Client: The target is an esterase from Pseudomonadales: MLNIFYCHGFASSFDPGNSKVQTLARLGSVSGCNIDYTRRADEVISHVIERGNFANVDVIVGTSMGGWLATELGSSLGIPFVAINPAADPSQTLRNYIGAGEDYQGKPYTLSESTVASYYPIAKNGCGLILLDEADEVIEARHTQQMLSEYYQVEVFEGGNHRFAHMEEALPLIESFQSDAEVVYGLGET

The starting minibinder is: MDEYERLERILEEAADERTFHLIAEIADALADDDEIYEQVREAAREALERGPEGGIERLRELAR

Where do they meet?

Consultant: The site is mostly loops. Binder helix 2 lies against target F10, Y97, Y104 and V138, helix 1 meets the target stretch from E102 to G106, and helix 3 faces target E137, N161 and R163. All structures and binding effects here are computed, not measured.

Client: Binder R41, in helix 3, forms a salt bridge with target E137. How does R to I at position 41 affect affinity?

Consultant: Predicted affinity rises sharply, and this mutant becomes the running best. I41 still rests against target E137, and binder Y37 now packs there too. A compact hydrophobic side chain may let the helix settle better, outweighing the lost charge pair.

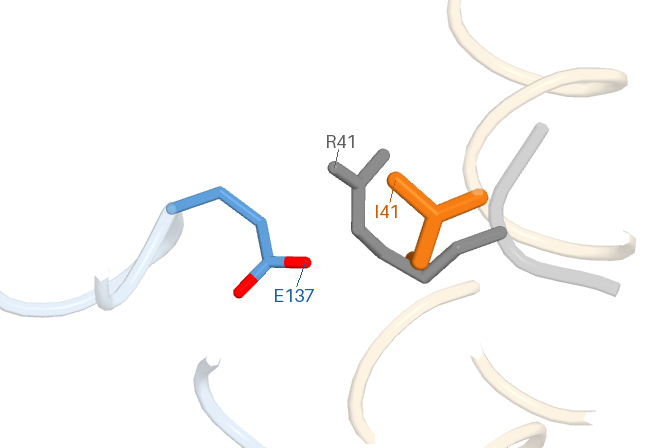
R to I at position 41 beside target E137, with the old side chain gray, the new one orange and target residues blue. These views use one predicted model apiece and draw its polar contacts as dashes; a bond that most other predictions lack is treated as absent in the text.

Client: Binder D34, in helix 3, hydrogen-bonds to target N161 and pairs with target R163. Does D to P at position 34 improve binding, or is it a liability?

Consultant: It's a predicted liability, so D34 stays. Proline touches target R163 but offers neither charge nor a side-chain hydrogen bond. New contacts from binder D32 to target N18 and S19 apparently don't compensate.

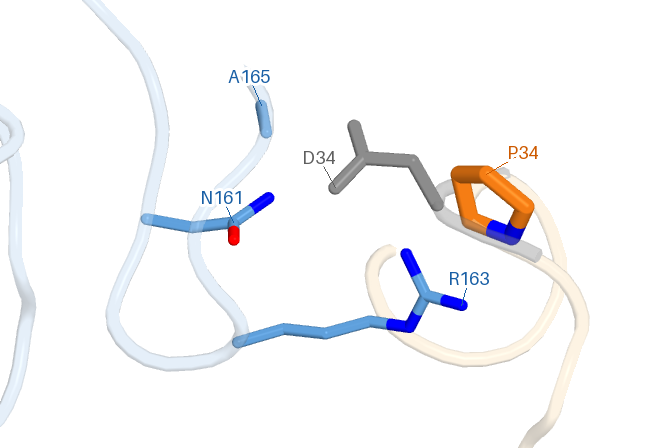
D to P at position 34, with target N161, R163 and A165.

Client: Take R to G at position 6 with A to G at position 14. Binder R6, in helix 1, touches target E102, Q105 and G106 and bonds to the Y104 backbone; binder A14, in a loop, has no lasting contact. Stronger than the running best, or weaker?

Consultant: Stronger, by prediction, and both changes carry forward. G6 only grazes target E102, and G14 makes no stable contact. The contacts don't explain the gain, and neither change can be credited alone.

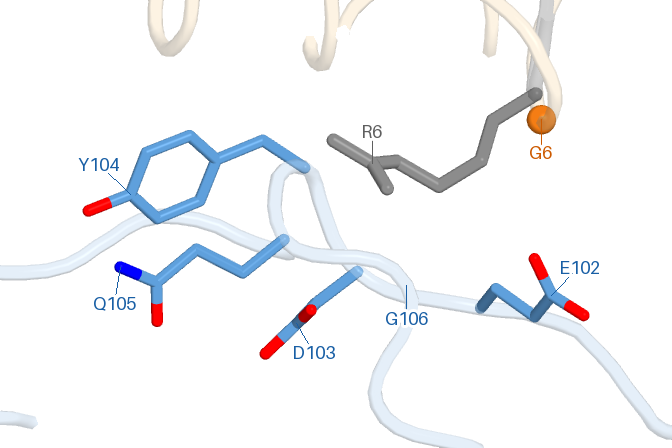
R to G at position 6, with target residues E102 through G106.

Client: On this background, binder D34 holds target N161 and R163 and also touches A165. Should D to P at position 34 keep, gain or lose binding?

Consultant: It's expected to lose binding, so the running best stands. P34 retains only packing against target R163, again suggesting that the aspartate's polar contacts are useful.

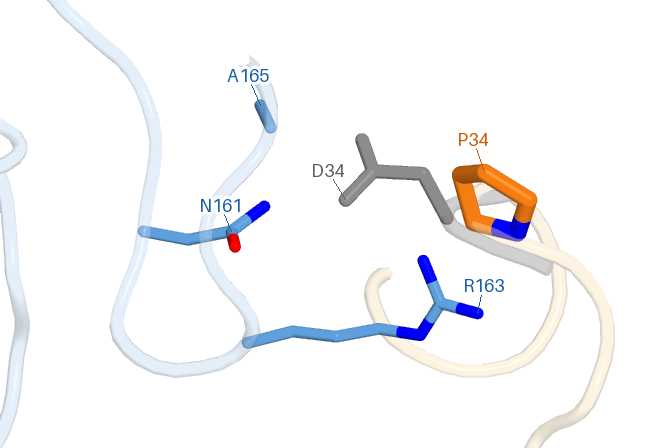
D to P at position 34, near target N161, R163 and A165.

Client: Now pair E to R at position 13 with D to P at position 34. Binder E13, in helix 1, has no regular partner, while D34 has those same contacts. Does this mutant hold on more tightly?

Consultant: Seemingly not; its modelled grip loosens, and neither change is kept. R13 merely brushes target A100, probably too little to offset what P34 gives up at target N161 and R163.

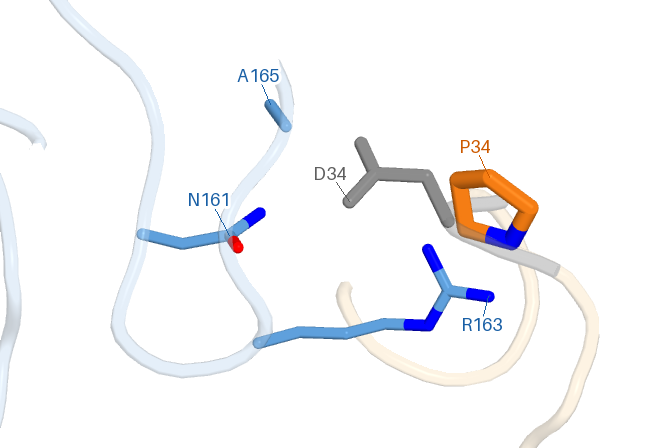
D to P at position 34, beside target N161, R163 and A165.

Client: Binder D33, in the loop before helix 3, only skims target S19 and R163. What does D to S at position 33 do to affinity?

Consultant: No discernible effect is predicted, and D33 stays. Serine just grazes target R163, so this position appears to contribute little with either side chain.

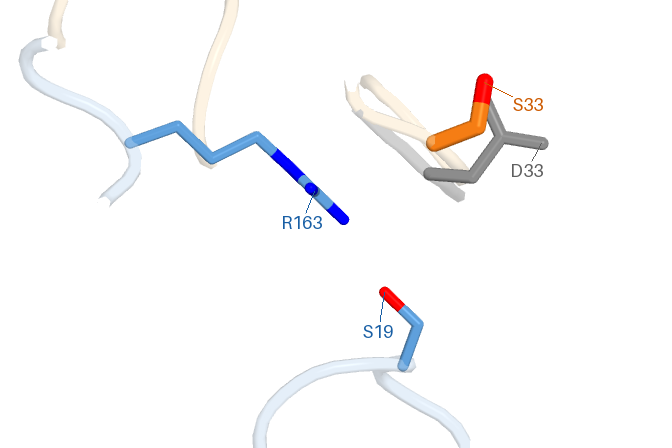
D to S at position 33, with target S19 and R163.

Client: In helix 2, binder H21 hydrogen-bonds to target N96 and touches V138, while binder I26 leans on target Y104. Do H to T at position 21 and I to V at position 26 improve binding, or are they a liability?

Consultant: Together they're a predicted liability and are dropped. T21 touches target N96 and Y97 but loses the hydrogen bond and the V138 contact; V26 still meets target Y104. The shorter side chains may fill the site less well, though their effects can't be separated.

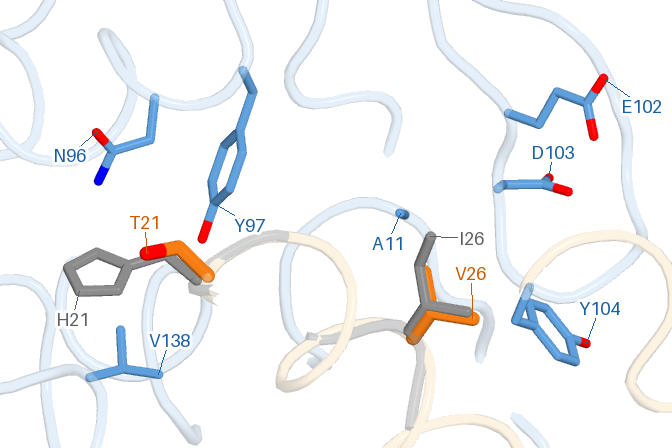
H to T at position 21 and I to V at position 26, with target residues including N96, Y97, Y104 and V138.

Client: Binder Y37, in helix 3, hydrogen-bonds to target E137 and lies against E137, N161 and R163. Does Y to N at position 37 make a stronger binder or a weaker one?

Consultant: A far weaker one in the prediction, so Y37 stays. No reliable pose emerges to show new contacts. Asparagine is plausibly too short to span the surface that the ring and its hydroxyl cover.

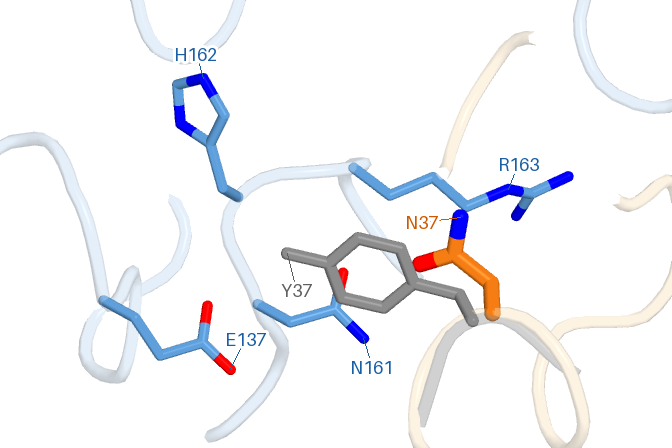
Y to N at position 37, with target E137, N161, H162 and R163.

Client: Consider H to W at position 21, L to Y at position 22, D to F at position 33 and D to H at position 34. Binder L22, in helix 2, sits against target F10 and Y97; the others contact the target as before. Is binding kept, gained or lost?

Consultant: A large loss is expected, and none carries forward. The binder can't be placed with confidence. Bulkier rings may crowd the interface, but no single change can be blamed.

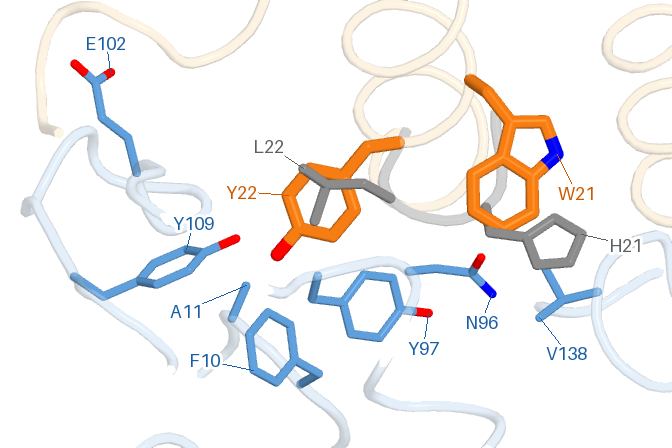
H to W at position 21 and L to Y at position 22, laid onto the earlier pose near target F10, N96, Y97 and V138.

Client: Binder G6 hardly reaches target E102, and binder D34 still engages target N161, R163 and A165. Do G to R at position 6 and D to P at position 34 tighten the hold?

Consultant: Seemingly not; the computed grip loosens greatly, and the running best stands. R6 reaches target Q105 and G106, and P34 touches target R163. Binder L30 and Y37 lose packing against target Y104 and E137 respectively, which may add to the proline's cost.

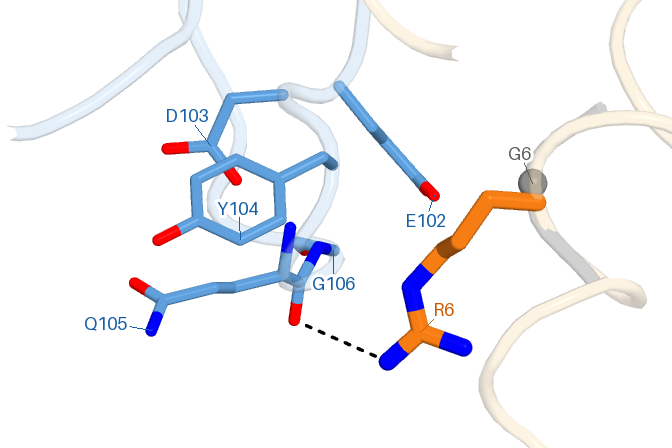
G to R at position 6, with target residues E102 through G106.

Client: Evaluate G to R at position 6, E to R at position 13, D to P at position 34 and V to F at position 40 together. Binder G6 and D34 start as just described; neither E13 nor V40, in helix 3, has a persistent target contact.

Consultant: Predicted affinity increases, making this mutant the running best. R6 bonds to the backbone of target Y104 and Q105, R13 forms a salt bridge with target E102, and P34 rests on target R163. F40 makes no steady contact but might adjust the binder's own packing. Since the other changes also appear in losing mutants, context seems to matter, though nothing isolates F40.

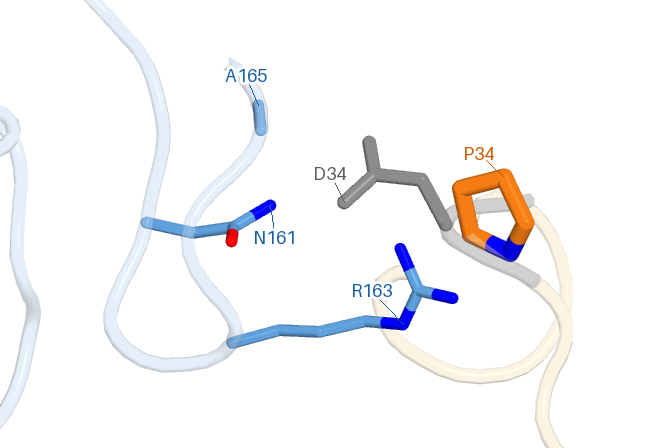
D to P at position 34, shown with target N161, R163 and A165.

Client: Binder R6 now holds that backbone, and binder A24, in helix 2, lightly touches target V138 and H162. Are R to I at position 6 and A to L at position 24 an improvement or a liability?

Consultant: A severe predicted liability, so both are discarded. I6 scarcely reaches target Y104, while L24 presses against target E137 and V138. Binder H21 and Y37 lose their hydrogen bonds to target N96 and E137. Leucine may wedge the surfaces apart, though losing the arginine could also matter.

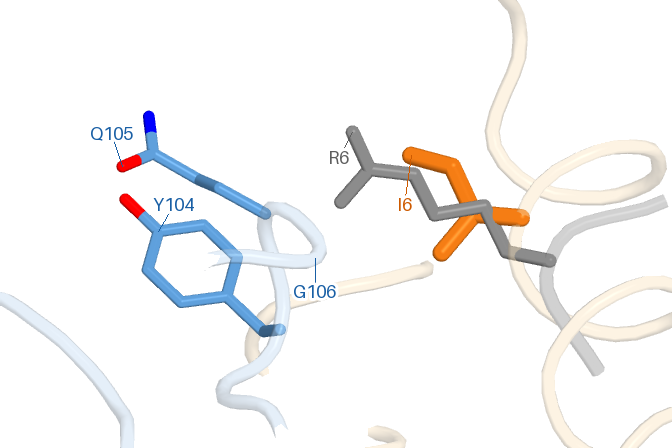
R to I at position 6, with target Y104, Q105 and G106.

Client: Binder Y37 still spans target E137, N161 and R163. Is the mutant with Y to T at position 37 stronger or weaker?

Consultant: Much weaker, as modelled, and it isn't kept. T37 has no stable contact, the pose shifts, and binder R6 and R13 lose their bonds to target Y104 and E102. Like asparagine, threonine is small, which suggests that the large ring anchors the binder.

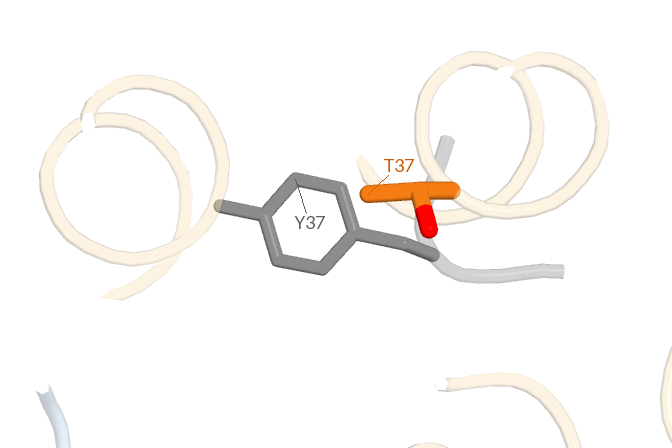
Y to T at position 37, with the old binder laid onto the new pose.

Client: Binder loop residue D32 hydrogen-bonds to target N18 and S19 and pairs with R163. Is D to E at position 32 expected to keep, gain or lose binding?

Consultant: It's predicted to lose binding, so D32 stays. E32 only brushes target S19 and R163, and binder P34 slips off R163. The charge is unchanged, so the extra length probably misplaces the carboxylate.

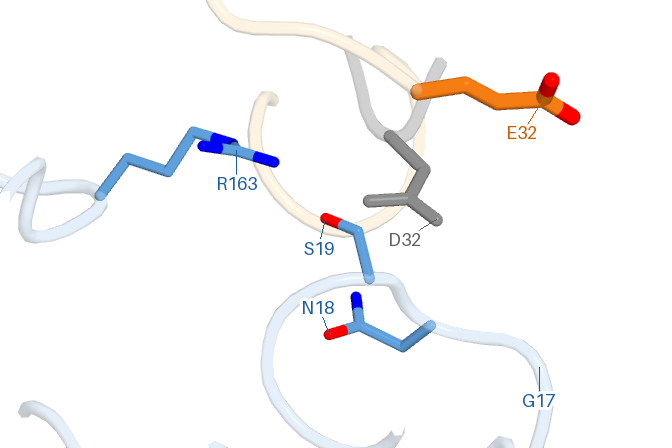
D to E at position 32, with target G17, N18, S19 and R163.

Client: Binder A24 skims target V138 and H162, and binder D32 has that polar network. With A to R at position 24 and D to N at position 32, is the hold tighter?

Consultant: Seemingly not; the predicted grip is far looser, and neither is kept. There is no trustworthy pose. Crowding at position 24 and loss of the charge facing target R163 are both plausible causes.

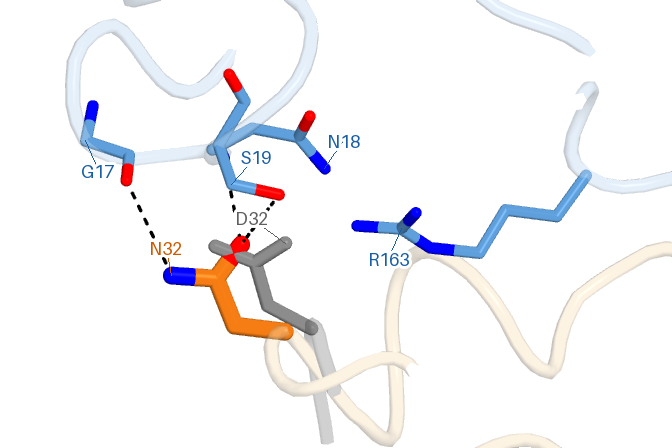
D to N at position 32, with target G17, N18, S19 and R163.

Client: Binder L22 nestles against target F10 and Y97. What is the effect of L to Y at position 22 alone?

Consultant: Computed affinity decreases, so L22 stays. Tyrosine meets target Y97 and Y109 and bonds to the E102 backbone, but leaves F10. Binder H21 and I26 lose contact with target Y97 and A11 respectively, so the ring may be nudging helix 2 out of place.

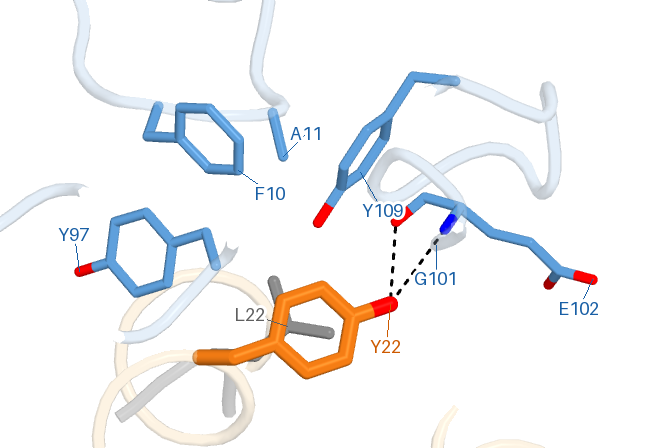
L to Y at position 22, with target residues including F10, Y97, E102 and Y109.

Client: Binder R18, in helix 2, hydrogen-bonds to the backbone of target N96 and I98. Does R to Q at position 18 help binding or hurt it?

Consultant: It's predicted to hurt, and R18 stays. Glutamine makes only glancing contact with target N96, and binder H21 loses target Y97. Arginine's reach and hydrogen-bond donors probably suit those backbone carbonyls better.

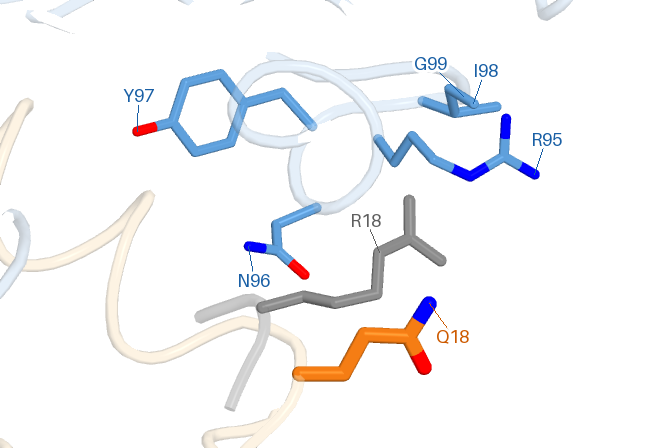
R to Q at position 18, with target residues R95 through G99.

Client: Which design is best overall?

Consultant: The one carrying R13, G14, P34, F40 and I41, with R6 restored. It has a confidently modelled interface and is predicted to bind far better than the start: MDEYERLERILERGADERTFHLIAEIADALADDPEIYEQFIEAAREALERGPEGGIERLRELAR

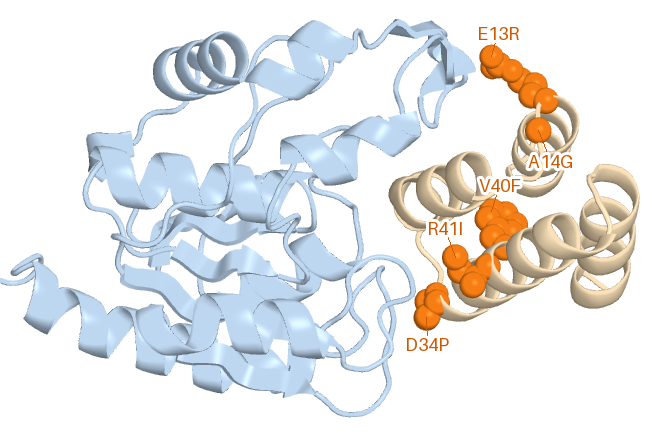
The final complex, with the target pale blue, the binder pale orange and side chains that differ from the start as orange spheres.

Client: So what does this target want from a binder?

Consultant: The predictions favor tyrosine at binder position 37, against target E137, N161 and R163, with isoleucine rather than arginine nearby at 41. They favor arginine at 18 for the target backbone, leucine at 22 against target F10 and Y97, and a short aspartate at 32 for target N18, S19 and R163. Binder H21 and I26 are supported only jointly, as is the combination of R6, R13, P34 and F40. Binder E25 bonds to target S64 and H162, and binder D28 pairs with target K20 and R163, but neither is varied.

The predictions argue against a small residue at binder position 37, tyrosine at 22, a longer acid at 32, proline at 34 on its own and, less certainly, bulk at 24.